The target is the antitoxin Xre/MbcA/ParS-like toxin-binding domain-containing protein from Micrococcales.

Target sequence: MDSTTFVQVMQEIGTAGLSQTEVARAVGASPRTVQTWAAGSNQPRGVRAQRLLDVRLMVQKLGDIYTAEGIRIWLHSRNEHLGLTRPIDRLSQGDVDEVLREVESLHGGW

Starting nanobody, numbered sequentially along the chain: QVQLQESGGGLVQPGGSLRLSCAASGLILSTVGMSWYRQAPGKERELVATTSPFRRSPQYADSVKGRFTISRDNAKNTVSLQMNSLKPEDTAVYYCNLRTLDGGGFEDYWGQGTQVTVSS

In silico complex, binder last:
Amino acid sequence: MDSTTFVQVMQEIGTAGLSQTEVARAVGASPRTVQTWAAGSNQPRGVRAQRLLDVRLMVQKLGDIYTAEGIRIWLHSRNEHLGLTRPIDRLSQGDVDEVLREVESLHGGW
Amino acid sequence: QVQLQESGGGLVQPGGSLRLSCAASGLILSTVGMSWYRQAPGKERELVATTSPFRRSPQYADSVKGRFTISRDNAKNTVSLQMNSLKPEDTAVYYCNLRTLDGGGFEDYWGQGTQVTVSS
Repeated sequence: MDSTTFVQVMQEIGTAGLSQTEVARAVGASPRTVQTWAAGSNQPRGVRAQRLLDVRLMVQKLGDIYTAEGIRIWLHSRNEHLGLTRPIDRLSQGDVDEVLREVESLHGGW
Repeated sequence: QVQLQESGGGLVQPGGSLRLSCAASGLILSTVGMSWYRQAPGKERELVATTSPFRRSPQYADSVKGRFTISRDNAKNTVSLQMNSLKPEDTAVYYCNLRTLDGGGFEDYWGQGTQVTVSS
């Protein structure tokens, strides 16, 4: 995957309602680093590339359920099924499968 | 103080319809998640239908899809559940639930429940 492809990944995530600051939190990078990915002047590698692609998958699934505002709220709300942690922070820890299972669950009230 | 009051339950024959209502006071529905749960005798409480201002569409348990419709009336501060093509297995106490955001978490409010009995 090249830098042009990651520009497209960043555009998709942004359209789903996440800011570059939120992406940075989710992948464990600085906002400045994430800006270089969005501009195509650099690209993520290794674990950060994997985490960015995980964020894309997550926002694709959340976007079937929630509006852009809803996605942001869900990501930043402490989740009792994630031990009262925020989904966005769990992504930066590599817990993508657990977060994706939570996205697929019918939880009520949200 | 948040209070929820369900109404509209009763006895109905299979194939019939009922409309449940939940009136809320102390909370504005346009800012919260809204759900109906049900609990049959000897069973765990289960989610039936849910919606919110943040969802693209309501979501339903597989067992009620196509038969039940959740809706809200923000002006009357009520949430409703239209139940059509009722079956004996829909017999349960139905509960209204409202869920608010609280500093990165959720807080739940529950009504007292309304009985729905589907029997010949």

All structures and binding outcomes here are computed predictions, not experimental measurements.

The first mutant is Ser35Ile + Phe54Tyr. In the starting nanobody, our initial reference, Ser35 hydrogen-bonds to the backbone of target Gly109, while Phe54 in CDR2 bonds through its backbone to target Thr67 and lies against Glu69, Gly70, Ile73 and Trp110. The mutant ranks far worse, with no reliable binding mode. A lost hydroxyl at 35 or an added one at 54 could be responsible.

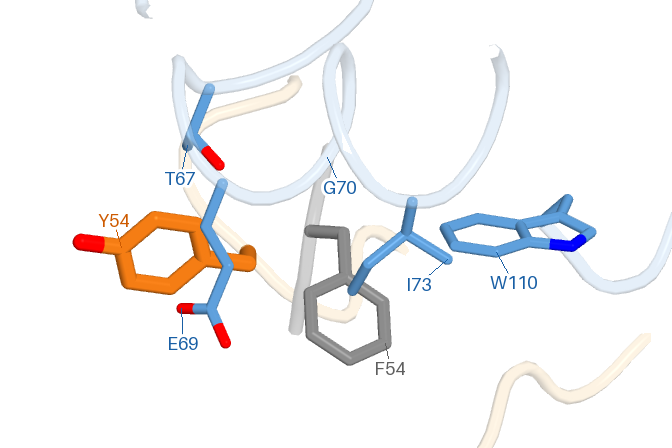
Phe54Tyr overlaid on the reference pose, with the old side chain gray, the new one orange, and target Thr67, Ile73 and Trp110 blue. Dashes in these pictures mark polar contacts in a single prediction; a bond that most other predictions lack is treated as absent in the text.

Phe54Arg + Arg56Ile replaces the same ring along with Arg56, which hydrogen-bonds to the target backbone at Gly63, Ile65 and Tyr66. This is a much poorer predicted binder and cannot be placed with confidence. A charge at 54 probably suits the largely nonpolar patch poorly.

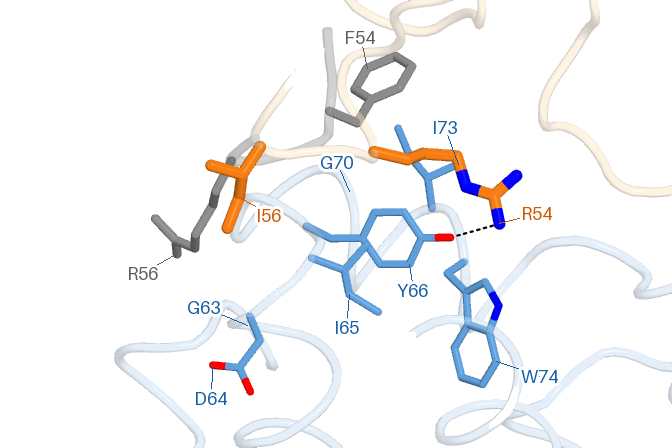
Phe54Arg + Arg56Ile beside target Gly63 to Tyr66, Gly70 and Ile73.

Phe54Asn + Arg55Ser + Arg99Ser changes the ring and two arginines. Arg55 rests on target Ile65 and Tyr66 and bonds to the Trp110 backbone, while Arg99 in CDR3 contacts target Gly109 and Trp110. Binding is expected to be much weaker, and no convincing complex emerges. The short polar replacements may leave target Trp110 uncovered.

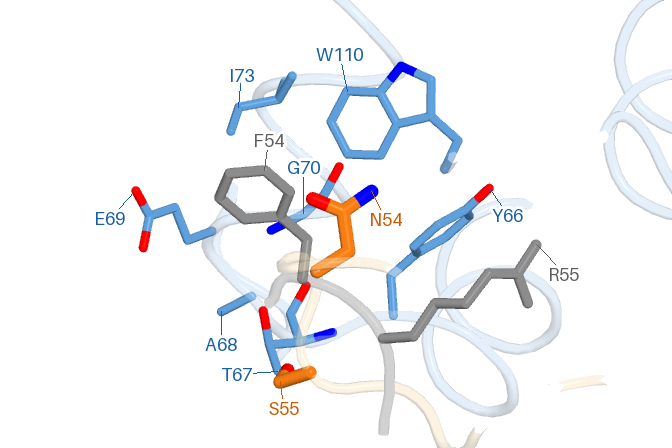
Phe54Asn + Arg55Ser overlaid near target Tyr66, Ile73 and Trp110.

Ser35Asn + Arg56His alters two residues that bond to the target backbone, at Gly109 and around Ile65 respectively. It ranks much worse, and its placement is uncertain. Both new side chains can hydrogen-bond, so polarity alone seems insufficient.

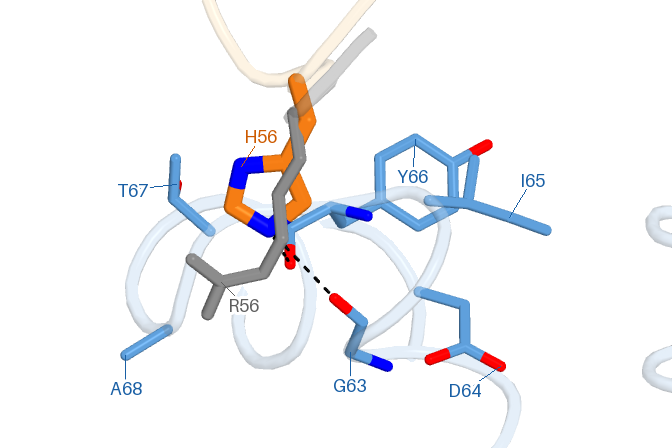
Arg56His beside target Gly63 to Ala68.

Ser52Leu + Phe54Tyr + Phe106Leu combines the earlier tyrosine with mutations at Ser52, which has no consistent contact, and Phe106, which sits against target Ser77 and Trp110. The result is a far poorer predicted binder without a dependable pose. Disturbing both rings next to target Trp110 is a plausible cause.

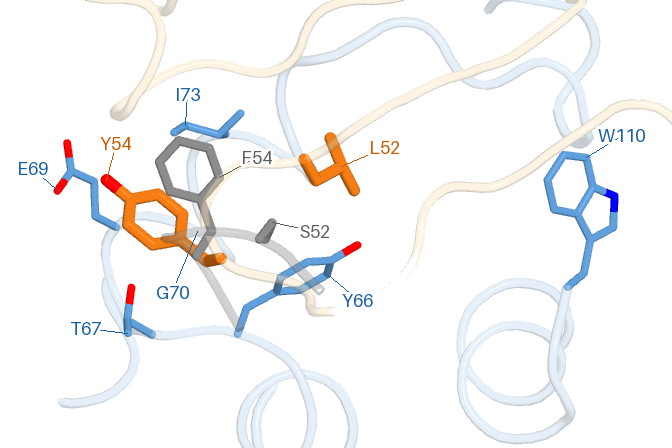
Ser52Leu + Phe54Tyr near target Tyr66, Ile73 and Trp110.

In Thr50Asn + Ser52Asn + Arg99Lys, the old Thr50 bonds to the backbone of target Gly109, Ser52 has no regular partner, and Arg99 touches target Gly109 and Trp110. This mutant ranks better and becomes the reference. Asn50 keeps the hydrogen bond and adds packing against target Gly109, while Asn52 and Lys99 both contact target Trp110. Binder Phe106 also gains target Ile73, although binder Leu47 loses target Gly108. A closer fit around the target's C-terminus may explain the gain, but no single mutation can be credited.

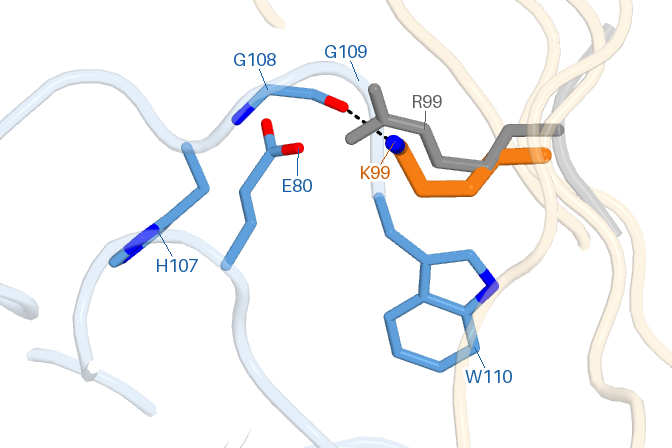
Arg99Lys beside target Glu80 and His107 to Trp110.

Next is Gly33Glu + Arg55Pro + Phe106His. Gly33 grazes target Gly109 and Trp110, Arg55 contacts target Tyr66 and Trp110, and Phe106 covers target Ile73, Ser77 and Trp110. It is expected to be a much weaker binder than the new reference, and its orientation is unresolved. Glutamate may crowd the target's tail, and proline may distort CDR2.

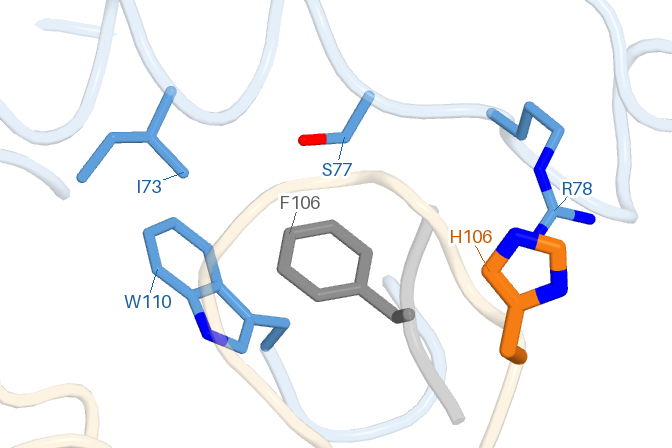
Phe106His overlaid near target Ile73, Ser77 and Trp110.

Arg55Pro + Arg56Lys + Leu101Asn replaces both arginines lying against target Tyr66, plus a leucine that only brushes target Ser77. The ranking is far worse, with no trustworthy complex. Lysine preserves the charge at 56, but proline could disturb the neighboring backbone hydrogen bonds.

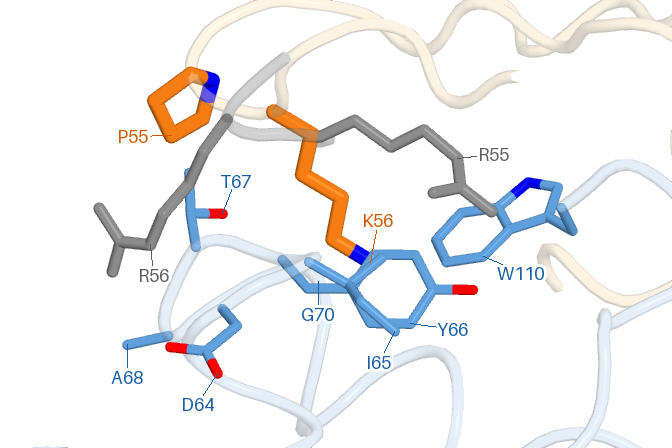
Arg55Pro + Arg56Lys overlaid near target Asp64 to Ala68 and Trp110.

Arg55Trp + Lys99Trp + Phe106Met changes residues that all meet target Trp110. This is a much poorer predicted binder with no clear pose. Two bulky indoles may not fit around the target's own tryptophan.

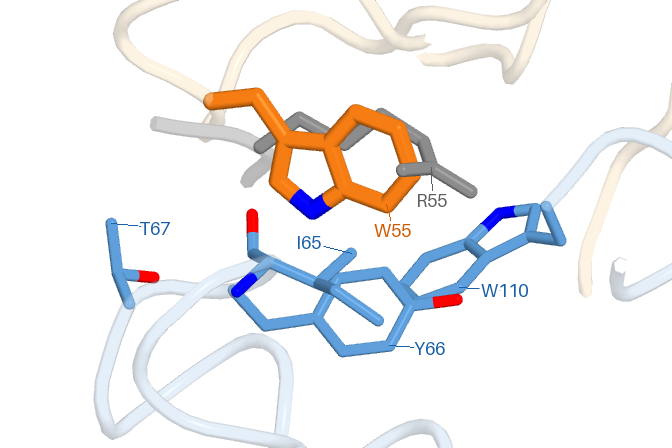
Arg55Trp overlaid near target Ile65, Tyr66 and Trp110.

Ser35Glu + Gly104Ala affects the serine bonded to target Gly109 and a CDR3 glycine whose backbone pairs with that of target Arg78. It ranks far worse and is not reliably positioned. Glutamate cannot donate a hydrogen bond as serine does, which may matter, though alanine could also contribute.

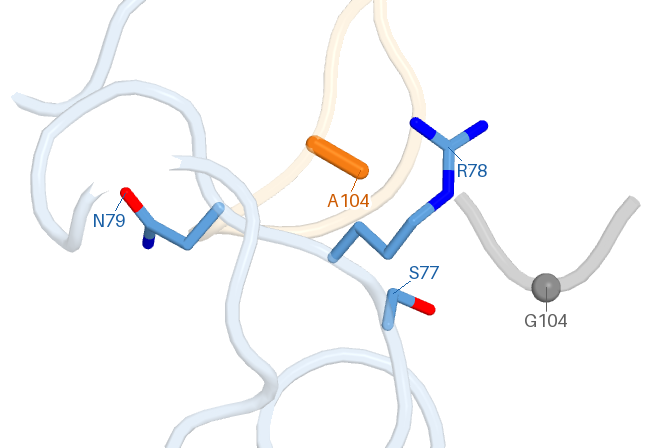
Gly104Ala overlaid near target Ser77, Arg78 and Asn79.

Arg55Glu + Gly104Thr changes that glycine together with the arginine touching target Tyr66 and Trp110. Much weaker binding is predicted, and the new contacts are uncertain. An acid at 55 could be repelled by the terminal carboxylate of target Trp110.

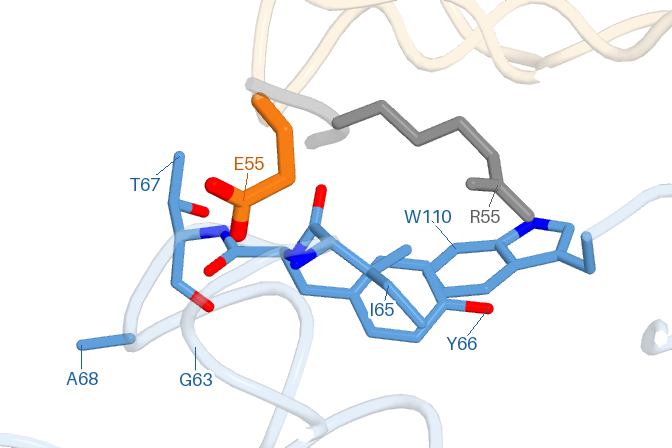
Arg55Glu overlaid near target Ile65, Tyr66 and Trp110.

In Phe54Leu + Lys99Arg + Gly105Glu, the first two old residues contact target Trp110, and Gly105 skims target Ser77 and Arg78. The mutant ranks much worse, without a credible binding mode. Since the starting design accommodates Arg99, the other two mutations are likelier causes.

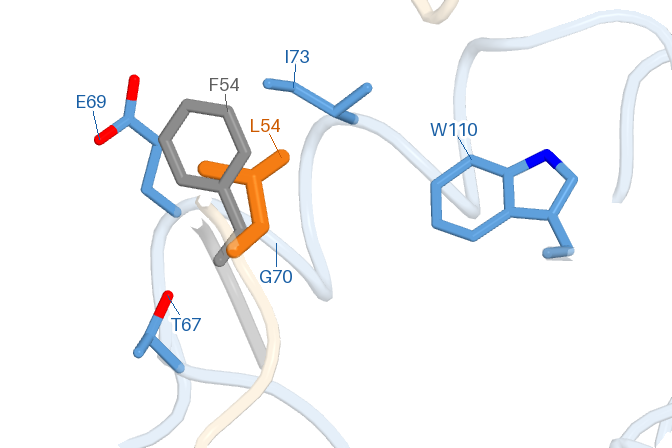
Phe54Leu beside target Gly70, Ile73 and Trp110.

Arg56Phe + Gly104Tyr + Phe106Leu replaces the backbone partners of target Ile65 and Arg78, plus the ring on target Ile73, Ser77 and Trp110. It is a far poorer predicted binder whose placement remains doubtful. Tyrosine may be too bulky at 104, or leucine may fill less of the ring's space at 106.

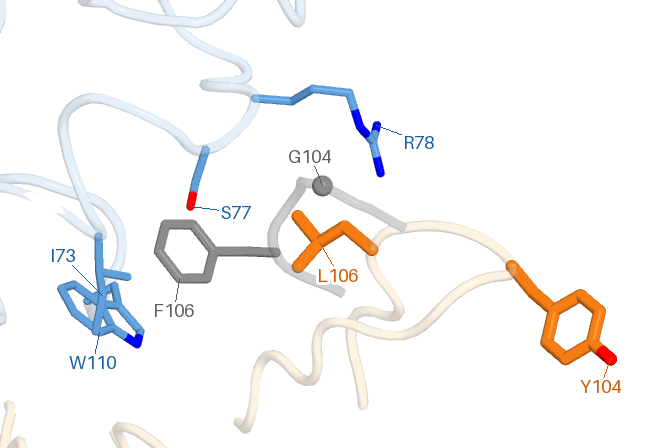
Gly104Tyr + Phe106Leu overlaid near target Ile73, Ser77, Arg78 and Trp110.

Arg56Ser + Gly104Pro + Gly105Asp changes the arginine bonded to target Gly63, Ile65 and Tyr66, and both glycines beside target Arg78. The ranking is much worse, and no firm pose emerges. Serine offers little packing surface and proline lacks a backbone NH, either of which could hurt.

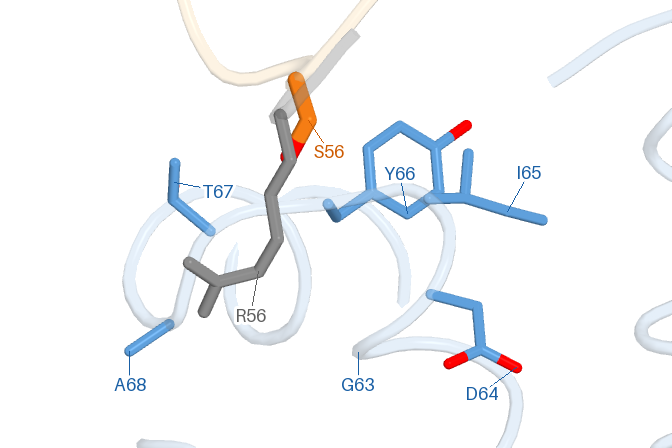
Arg56Ser beside target Gly63 to Ala68.

Arg56Leu + Gly104Asp + Gly105Leu replaces the same residues, facing the target around Ile65 and at Arg78. It is a better predicted binder and becomes the reference. Leu56 gives up the hydrogen bonds to target Gly63 and Tyr66, but keeps the backbone pairing with Ile65 and lies along Asp64 to Thr67. Asp104 retains its backbone bond to target Arg78, adds a salt bridge to it and touches target Arg86, while Leu105 also leans on Arg78.

Nonpolar packing and complementary charge plausibly outweigh what is lost elsewhere, namely the contacts of binder Gln59 with target Leu106 and binder Phe106 with target Ile73. The individual contributions are unknown, but evidently neither Arg56 nor Gly104 is indispensable.

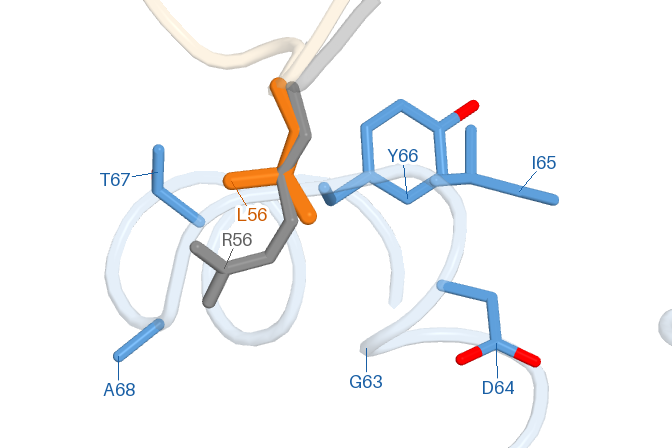
Arg56Leu beside target Gly63 to Ala68.

In Asn50Asp + Leu105Phe + Phe106Leu, the old Asn50 bonds to the backbone of target Gly109, Leu105 touches target Arg78, and Phe106 meets target Ser77 and Trp110. The mutant is expected to be a much weaker binder. Positions 105 and 106 keep their partners, but Asp50 loses the hydrogen bond and merely grazes target Gly108, and binder Lys99 loses a contact with target Gly109. Threonine and asparagine side chains can donate a hydrogen bond whereas aspartate cannot, making position 50 a reasonable suspect.

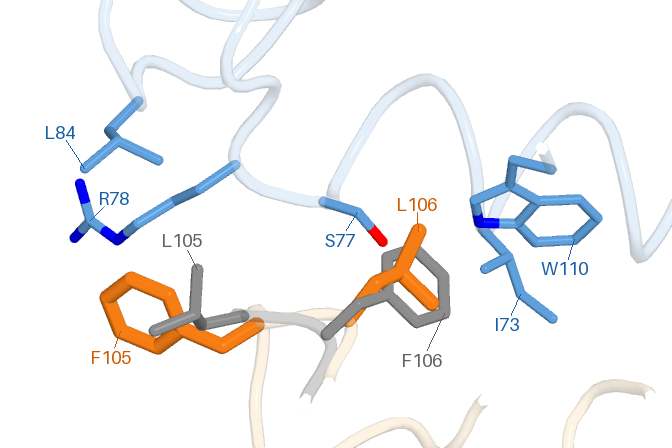
Leu105Phe + Phe106Leu near target Ser77, Arg78 and Trp110.

Thr31Ile + Asn52Ser changes two residues now in only marginal contact with target Trp110, restoring the original serine at 52. It ranks better and is carried forward as the reference. Ile31 has no consistent contact and Ser52 remains marginal, so their own contacts do not explain the gain. The effect may be indirect: binder Val32 now meets target Trp110 and binder Phe106 regains target Ile73, although Arg55 loses its bond to target Trp110 and Lys99 its contact with target Gly109.

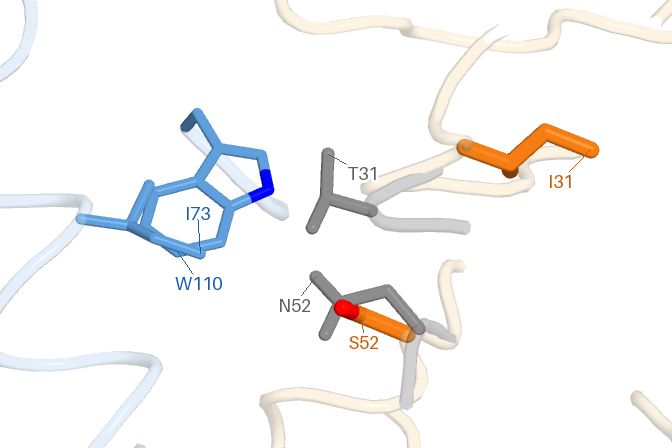
Thr31Ile + Asn52Ser with target Ile73 and Trp110.

Arg55Thr + Asp104Thr replaces the arginine on target Tyr66 and the aspartate against target Arg78 and Arg86. This is a far poorer predicted binder, with no dependable complex. Removing the acid beside those arginines may be costly, as may shortening residue 55.

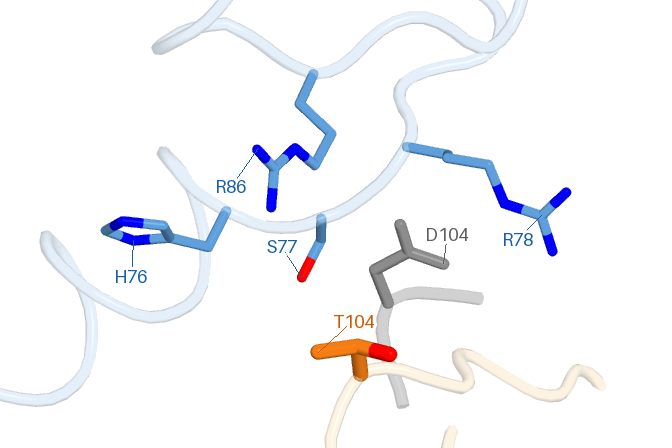
Asp104Thr beside target His76 to Arg78 and Arg86.

Phe54Leu + Asp104Gly changes that aspartate again, along with the ring on target Glu69, Gly70, Ile73 and Trp110. It ranks far worse. Leu54 reaches the same residues, and Gly104 keeps the backbone bond but no longer packs against target Arg78 or Arg86. Losing the acidic side chain is a likely cause, though leucine may also fit less well than the ring.

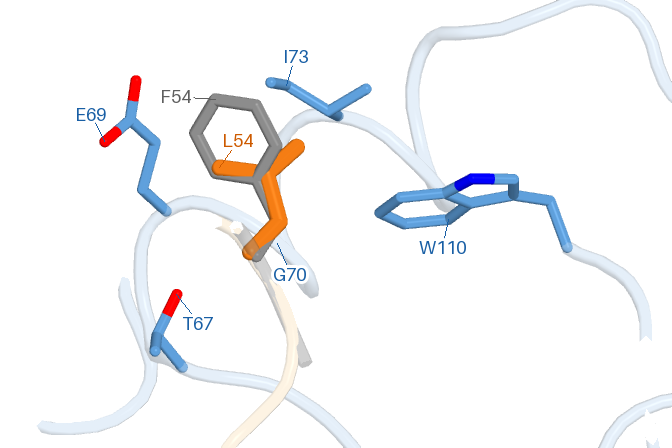
Phe54Leu beside target Thr67, Glu69, Gly70, Ile73 and Trp110.

The best design overall carries Thr31Ile + Thr50Asn + Arg56Leu + Arg99Lys + Gly104Asp + Gly105Leu. It ranks far better than the start and has a confidently predicted interface.

Its sequence: QVQLQESGGGLVQPGGSLRLSCAASGLILSIVGMSWYRQAPGKERELVANTSPFRLSPQYADSVKGRFTISRDNAKNTVSLQMNSLKPEDTAVYYCNLKTLDGDLFEDYWGQGTQVTVSS

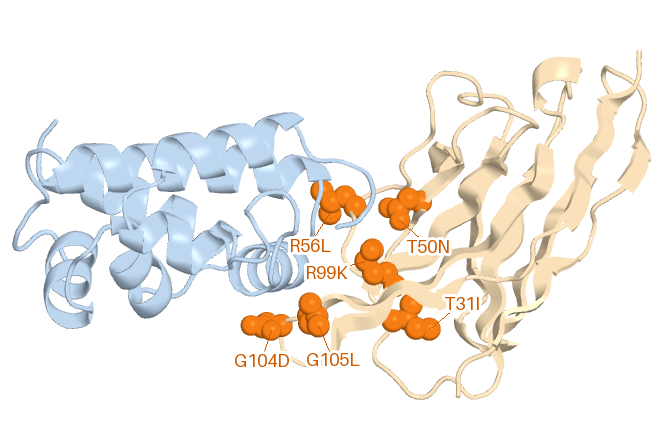
The whole final complex, with the target pale blue, the binder pale orange and side chains that differ from the start as orange spheres.

For this target, the predictions favor a binder that surrounds target Ile73 and Trp110 with mostly nonpolar surface. Binder Phe54 and Phe106 touch both, Leu101 meets the isoleucine, and Val32 and Lys99 flank the tryptophan. They also favor backbone pairing from binder positions 54, 56 and 104 to target Thr67, Ile65 and Arg78, with leucine at 56, arginine at 55 against target Tyr66, and aspartate at 104 facing target Arg78 and Arg86. Neutral polar residues appear to suit the backbone of the target's tail, where binder Gln59 bonds to target Gly108. Binder Ser35 and Asn50 seem worth keeping too, although their earlier hydrogen bonds are not among the final contacts.

The predictions argue against replacing binder Phe54, Phe106 or Arg55, putting an acid at 35 or 50, or removing the one at 104. Each of those warnings comes from combined mutations, so none is established for a position on its own.